The starting design is a 115-residue nanobody, modelled against a phage tail assembly chaperone-like domain-containing protein, or possibly one domain of it.

Target: MAKLRVLTKEERIRRAWAALRAERNRRLADADWIVVRAYERGEPVPEEWANYRQALRDLPGILTDEQVLAGDVPWPVRPDETTKEKIGGGAP

Starting design: QVQLVESGGALVQPGGSLRLSCAASGFTVRDHIMRWYRQAPGKEREWVAGMTAYGVVTSYEDSVKGRFTISRDDARNTVYLQMNSLKPEDTAVYYCNVDSEPDYWGQGTQVTVSS

Co-folded model of the target and the binder:
Amino acid sequence: MAKLRVLTKEERIRRAWAALRAERNRRLADADWIVVRAYERGEPVPEEWANYRQALRDLPGILTDEQVLAGDVPWPVRPDETTKEKIGGGAP
Amino acid sequence: QVQLVESGGALVQPGGSLRLSCAASGFTVRDHIMRWYRQAPGKEREWVAGMTAYGVVTSYEDSVKGRFTISRDDARNTVYLQMNSLKPEDTAVYYCNVDSEPDYWGQGTQVTVSS
């Protein structure tokens, strides 16, 4: 008889961490444009963007299983999405 | 040589405040994940708070959220834990940790919250 299997706690934790890392990687990818632009110009990545990207890489190291399961994740804010700078909704 | 030295632990009344310091040498705290742990008598060491490199993100264990704040002073190469609204259950030895390979720990500082 086919039934939906109830996940163990360990399986739920593993899936939650995988989802966290996938979302982190998506956000890193969404910030790749600044790295490509810096490379094409022969310039270093701007410090605020480098720091943002590093915070994304570090994020798994400051979370517990419970925070990840609950989705209670303190995602870093993109340098171009601060409250002070979001006026009119323009795109880069 | 990498070294972490915690200080600032004391006896304090419930509701009181303390600030712990973790003075680091042999590496630059700004460039690393820094964490605070605590260990109460007869219990396992538990994570309390963490800060990503460059300080962009901080995170806290649920029982200390809103009461404790991790911060740092890059000029002094020192990490802090500001502890407000202290409760008897916060009584523990507090340890500073740097997330590296191998990781390093301080010797700890005793915090006692008792009326």
């Amino acid at each position: 008889m086919a039934k939906l299997r109830v996940l163990t706690k360990e399986e739920r934790i593993r899936r939650a961490w995988a989802a966290l890392r996938a979302e982190r990687n998506r956000r890193l990818a969404d910030a790749d444009w600044i790295v490509v632009r810096a490379y094409e110009r022969g310039e270093p990545v701007p410090e605020e963007w480098a720091n943002y990207r590093q915070a994304l890489r570090d994020l798994p190291g400051i979370l517990t299983d419970e925070q990840v399961l609950a989705g209670d994740v303190p995602w870093p804010v993109r340098p171009d999405e601060t409250t002070k700078e979001k006026i009119g909704g323009g795109a880069p | 040589q990498v070294q972490l030295v915690e200080s600032g632990g004391a006896l304090v009344q419930p509701g009181g405040s303390l600030r712990l310091s973790c003075a680091a040498s042999g590496f630059t705290v700004r460039d690393h994940i820094m964490r605070w742990y605590r260990q109460a008598p007869g219990k396992e060491r538990e994570w309390v708070a963490g800060m990503t490199a460059y300080g962009v993100v901080t995170s806290y264990e649920d029982s200390v959220k809103g009461r404790f704040t991790i911060s740092r002073d890059d000029a002094r190469n020192t990490v802090y834990l500001q502890m407000n609204s202290l409760k008897p259950e916060d009584t523990a030895v507090y340890y500073c940790n740097v997330d590296s390979e191998p990781d390093y720990w301080g010797q700890g500082t005793q915090v006692t919250v008792s009326s």

Residues are numbered sequentially along each chain, not by an antibody scheme. The binder's CDR2 lies along the target's helical stretch from Asn51 to Ile62 and reaches neighbouring loops, flanked by CDR1 and framework contacts. All structures and outcomes here come from computation, not experiment. Each trial is compared with the incumbent, the best design so far.

## Trial 1

Would ordering serine 59 to isoleucine give me a better binder?

Prediction: No, a far worse one. In CDR2, Ser59 hydrogen-bonds to the target's Gln67 and Ile62 backbone. Isoleucine's side chain can make neither bond, which may be why no reliable pose emerges.

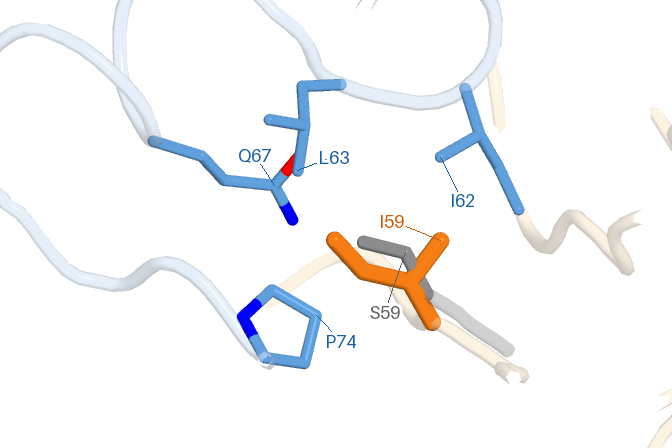
Serine 59 to isoleucine (old side chain gray, new orange) beside the target's Ile62 and Gln67 (blue). Here and below, any dashes link polar atoms that lie close in one sampled model; the discussion ignores those that don't recur across predictions.

## Trial 2

Does the tyrosine 54 to valine variant hold the target as well as before?

Prediction: No, much less well. Tyr54 in CDR2 rests against the target's Asn51 and Gln54. Short, branched valine is probably a poor substitute for that flat ring, and the variant's placement is uncertain.

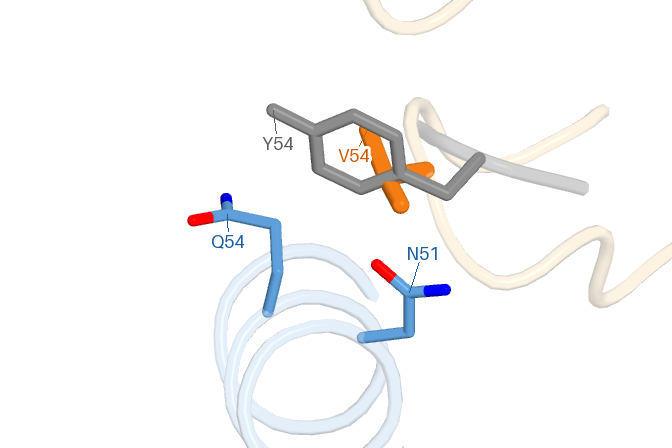
Tyrosine 54 to valine, with target residues Asn51 and Gln54.

## Trial 3

Is methionine 51 to isoleucine an improvement or a regression?

Prediction: A large regression. Met51 only grazes the target's Ile62, so contacts hardly explain why the model cannot place this variant. Branching might disturb the shape of CDR2.

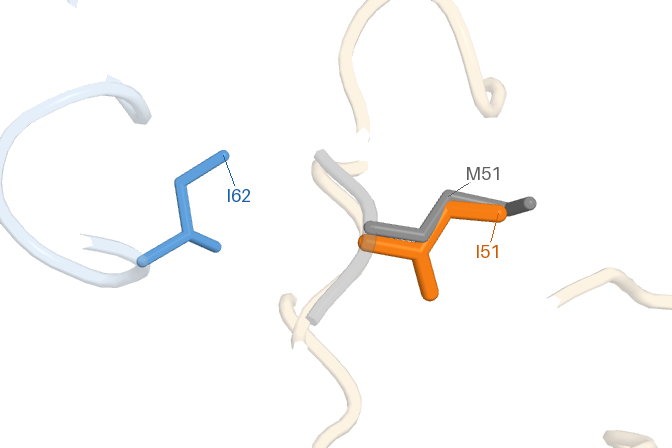
Methionine 51 to isoleucine, with the target's Ile62.

## Trial 4

Would alanine 53 to glycine give me a better binder?

Prediction: No, a much worse one, without a dependable pose. The backbone of Ala53 hydrogen-bonds to the target's Asp58. Glycine could too, but its flexibility may loosen this part of CDR2.

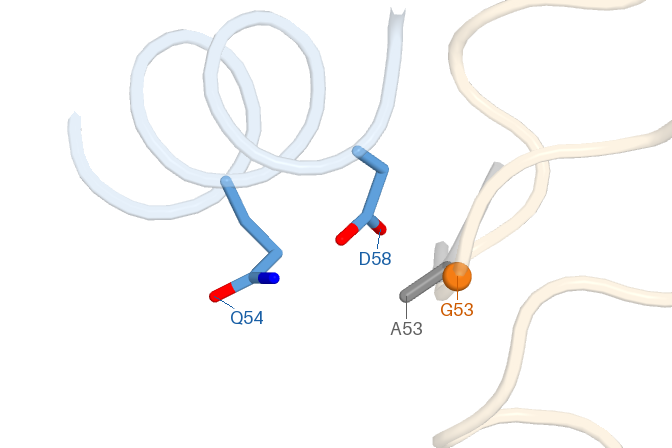
Alanine 53 to glycine, with target residues Gln54 and Asp58.

## Trial 5

Does the isoleucine 33 to methionine variant hold on as well?

Prediction: Yes, and even better. Ile33 in CDR1 touches the target's Asp58, while the longer, flexible methionine also reaches Gly61 and Ile62. The binder's Arg35 gains packing with target Ile62, and its Thr52 with target Ala55. The closer fit apparently outweighs the loss of binder Ser59's bond to target Gln67. This variant becomes the incumbent.

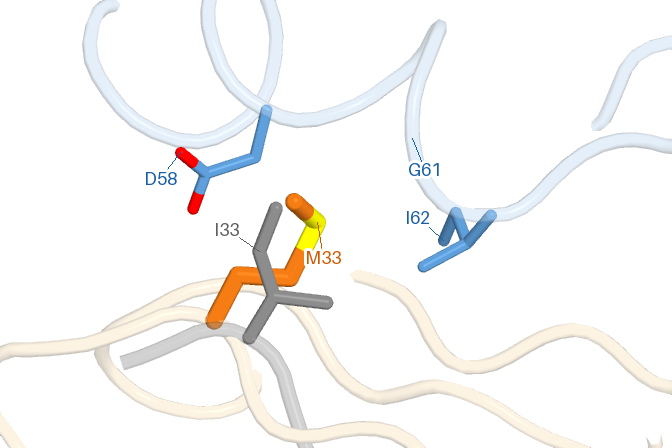
Isoleucine 33 to methionine, with target residues Asp58, Gly61 and Ile62.

## Trial 6

Does arginine 35 to phenylalanine improve binding or set it back?

Prediction: A large setback, with no convincing pose. Arg35 in CDR1 hydrogen-bonds to the target's Gly61 backbone and leans on Ile62. A phenyl ring offers packing but no hydrogen-bond donor, a likely cause.

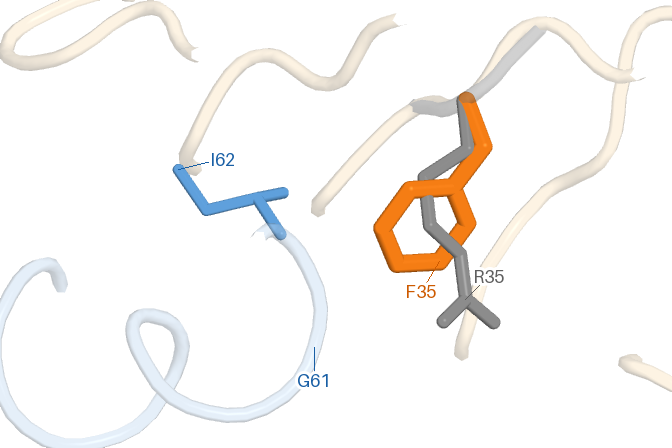
Arginine 35 to phenylalanine, overlaid on the incumbent's pose, with target residues Gly61 and Ile62.

## Trial 7

Would ordering serine 59 to lysine give me a better binder?

Prediction: No, a far worse one that the model cannot confidently dock. Lysine can donate hydrogen bonds, but its long, charged side chain probably fits poorly where serine meets the target's Ile62 backbone.

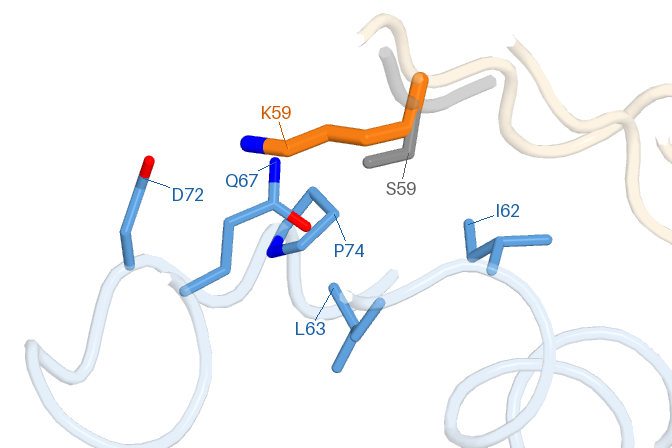
Serine 59 to lysine, with target residues Ile62, Gln67 and Asp72.

## Trial 8

Does the alanine 53 to arginine variant keep its grip?

Prediction: No, it holds much less well. Arginine keeps the backbone bond to the target's Asp58, adds a salt bridge to it, and packs against it and Gln54. Binder Ser59 regains target Gln67, while binder Arg35 loses its packing with target Ile62. These mostly favorable changes do not explain the drop.

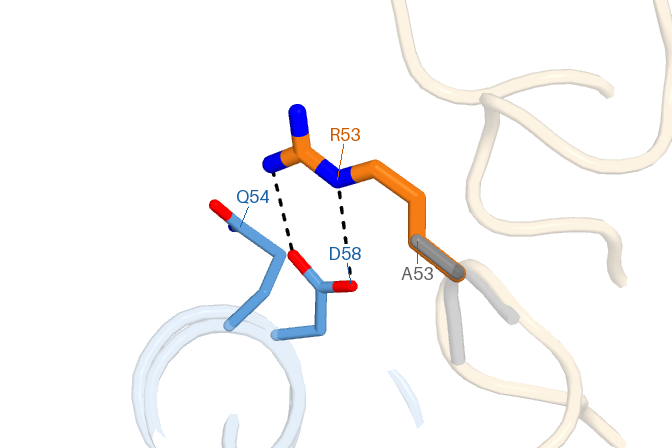
Alanine 53 to arginine, with target residues Gln54 and Asp58.

## Trial 9

Is valine 57 to isoleucine an improvement or a regression?

Prediction: A regression. Val57 in CDR2 nestles against the target's Ile62, Pro74 and Pro76. Isoleucine loses Pro74, although binder Asp62 gains a hydrogen bond to target Gln67. This hydrophobic patch seems better matched to valine's size.

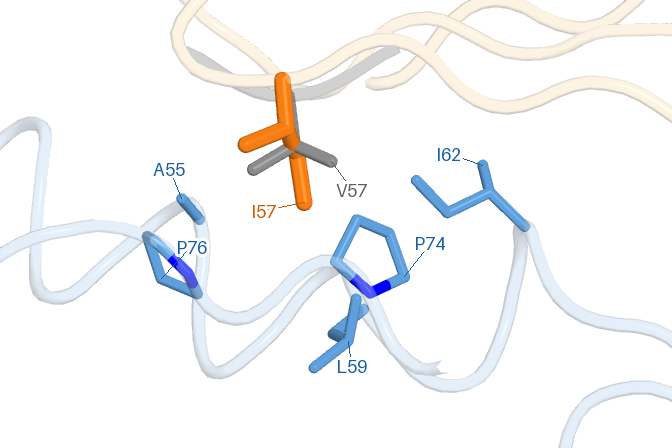
Valine 57 to isoleucine, with target residues Ile62, Pro74 and Pro76.

## Trial 10

Would glycine 50 to arginine give me a better binder?

Prediction: No, a much worse one, with no trustworthy pose. Gly50 in CDR2 just brushes the target's Ile62, and a bulky, charged side chain probably has no room there.

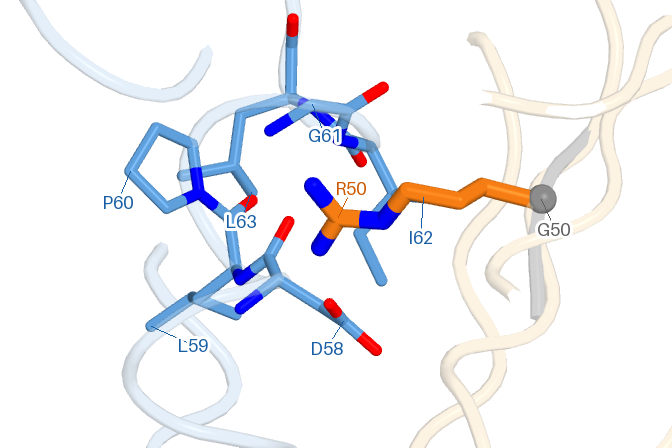
Glycine 50 to arginine, overlaid on the incumbent's pose, with the target's Asp58 through Leu63.

## Trial 11

Does the valine 56 to isoleucine variant hold on as well?

Prediction: No, far less well. Both side chains pack against the target's Asn51 and Ala55 from CDR2, so the contacts leave the loss unexplained. The extra carbon may crowd the helix.

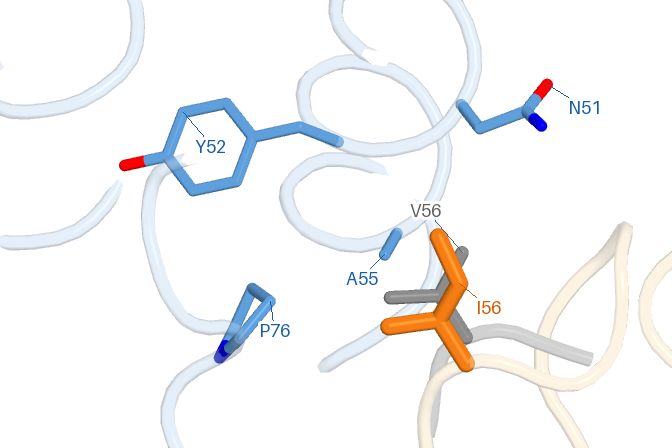
Valine 56 to isoleucine, with target residues Asn51 and Ala55.

## Trial 12

Is serine 59 to leucine a step forward or back for binding?

Prediction: A large step back, leaving the pose uncertain. Like isoleucine, leucine probably sets nonpolar bulk against the target's Ile62 backbone, where serine supplies a hydrogen bond.

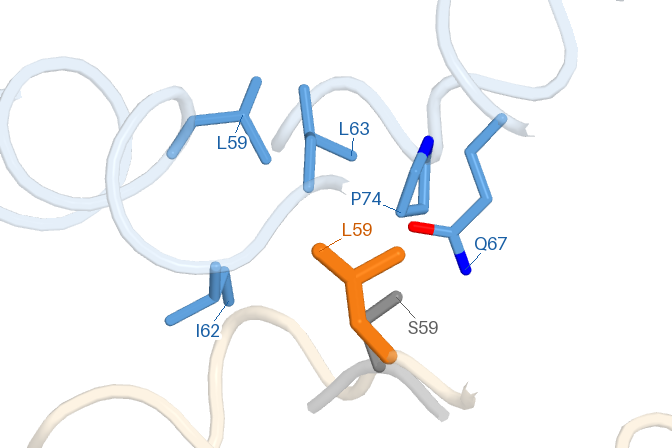
Serine 59 to leucine, with target residues Ile62, Leu63 and Gln67.

## Trial 13

Would ordering threonine 52 to glycine give me a better binder?

Prediction: No, a far worse one. Thr52 sits against the target's Ala55, Asp58 and Ile62. Removing its side chain probably leaves a gap and slackens CDR2, and no credible pose remains.

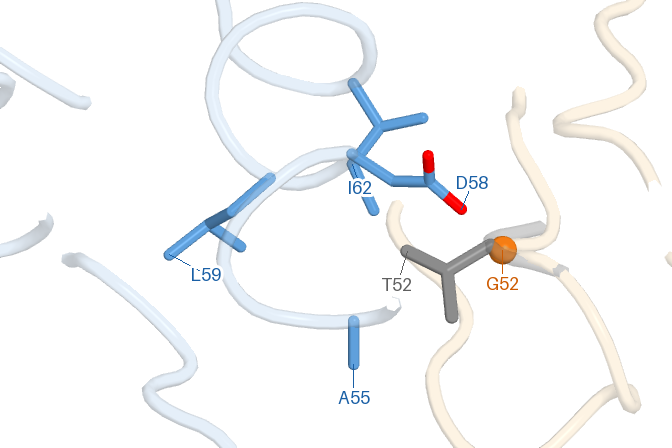
Threonine 52 to glycine, overlaid on the incumbent's pose, with target residues Ala55, Asp58 and Ile62.

## Trial 14

Does the arginine 30 to serine variant hold the target as well?

Prediction: No, it holds less well. Arg30 in CDR1 forms a salt bridge with the target's Glu47. Short, neutral serine makes no lasting contact, suggesting that the charge pair helps, though the pose survives without it.

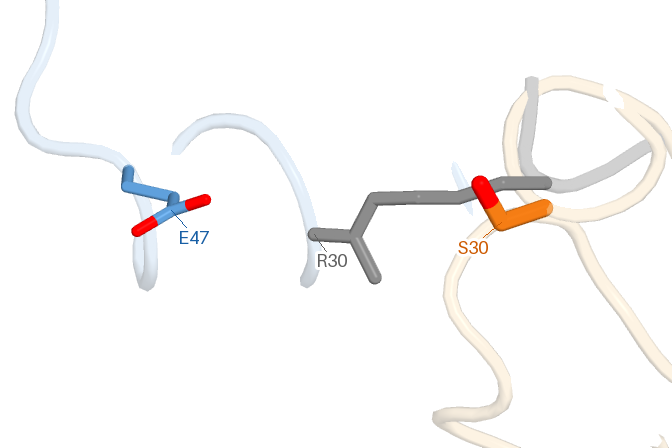
Arginine 30 to serine, with the target's Glu47.

## Trial 15

Is tyrosine 54 to glycine an improvement or a regression?

Prediction: A regression. The ring's packing against the target's Asn51 and Gln54 dwindles to a faint touch on Asn51, and binder Thr52 loses target Ile62. Valine cost more, albeit on an earlier incumbent, so lost surface is probably only part of the story.

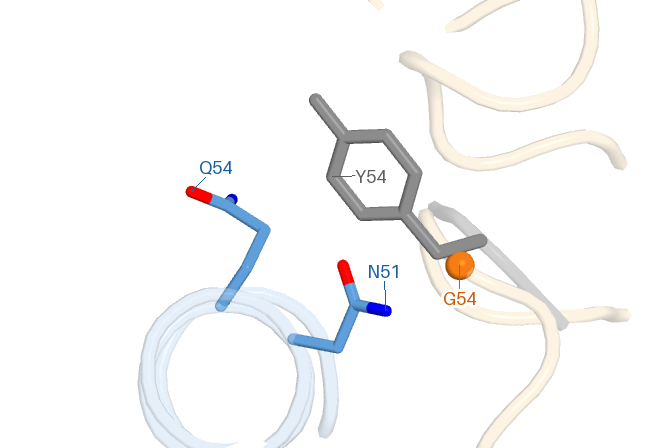
Tyrosine 54 to glycine, with target residues Asn51 and Gln54.

## Trial 16

Would alanine 53 to serine give me a better binder?

Prediction: No, a much worse one, with no reliable placement. Serine could in principle keep the backbone bond to the target's Asp58. Since glycine and arginine also fare badly, alanine's small, nonpolar methyl may suit this spot closely.

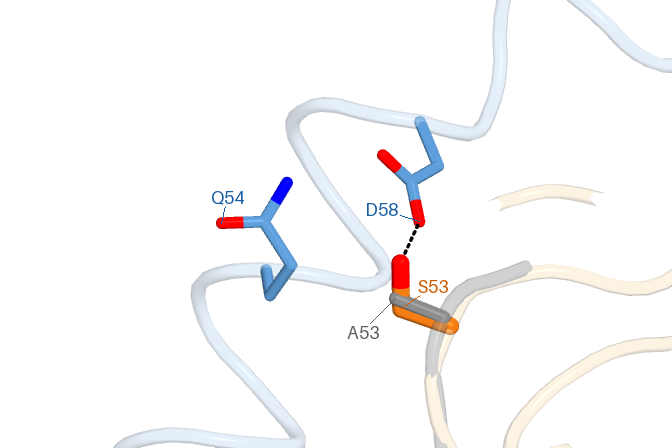
Alanine 53 to serine, with target residues Gln54 and Asp58.

## Trial 17

Does the aspartate 99 to lysine variant hold on as well?

Prediction: Yes, and even better. Neither residue makes steady contact with the target from this CDR3 position. Elsewhere, binder Trp47 gains packing with target Leu63, binder Asp62 hydrogen-bonds to target Gln67, and binder Thr52 loses target Ile62. The benefit seems indirect, perhaps from the charge reversal acting at a distance. This variant becomes the incumbent.

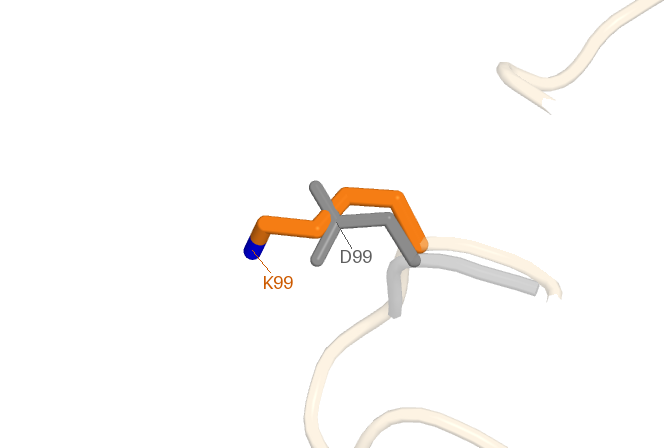
Aspartate 99 to lysine, with no target residue near enough to draw.

## Trial 18

Is serine 59 to asparagine an improvement or a regression?

Prediction: An improvement. Asparagine keeps serine's packing and backbone hydrogen bond with the target's Ile62, and adds packing with Pro74 and a bond to Gln67. Its compact, neutral amide apparently bridges polar partners in a way that isoleucine, leucine and lysine cannot. The mutation is kept.

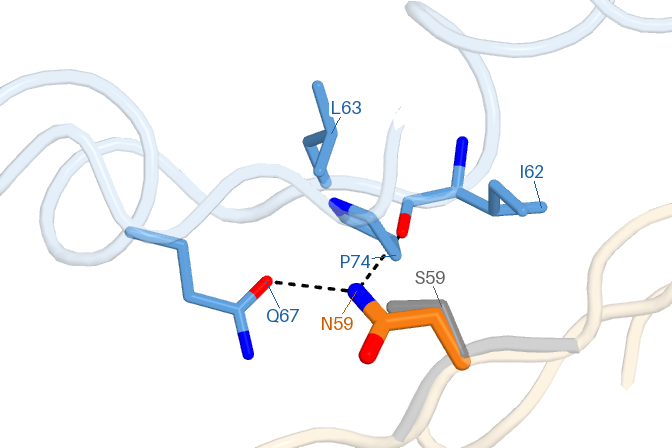
Serine 59 to asparagine, with target residues Ile62, Gln67 and Pro74.

## The resulting design

The best design combines isoleucine 33 to methionine, aspartate 99 to lysine and serine 59 to asparagine. It is predicted to bind far better than the start, with a confidently modelled interface.

Final design: QVQLVESGGALVQPGGSLRLSCAASGFTVRDHMMRWYRQAPGKEREWVAGMTAYGVVTNYEDSVKGRFTISRDDARNTVYLQMNSLKPEDTAVYYCNVKSEPDYWGQGTQVTVSS

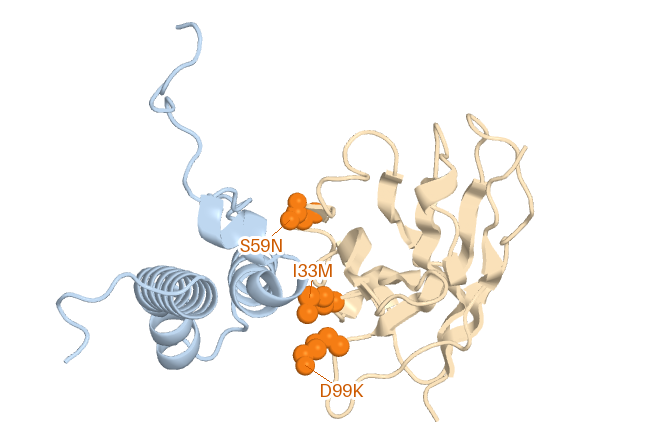
The final complex, with the target pale blue, the binder pale orange and the mutated side chains as orange spheres.

## What this target wants

The predictions favor close packing around the target's Asp58, Gly61 and Ile62, with hydrogen bonds to its exposed backbone. On the binder, that means flexible methionine at 33, arginine as a donor at 35, and a compact polar residue at 59, best of all asparagine, which also reaches target Gln67. The binder's framework Trp47 and Tyr60, both untested, add contacts with target Ile62, Thr64 and Gln67.

In the rest of CDR2, the predictions favor the original shapes: glycine at 50, methionine at 51, threonine at 52, alanine at 53, tyrosine's ring at 54, and valines at 56 and 57. They also favor arginine at binder position 30, opposite target Glu47, and lysine over aspartate at 99.

They argue against nonpolar bulk or a long charged chain at binder position 59, enlarging either valine, crowding position 50, and stripping side chains from 52 through 54. Extra contacts alone, even a salt bridge, do not ensure a better predicted binder.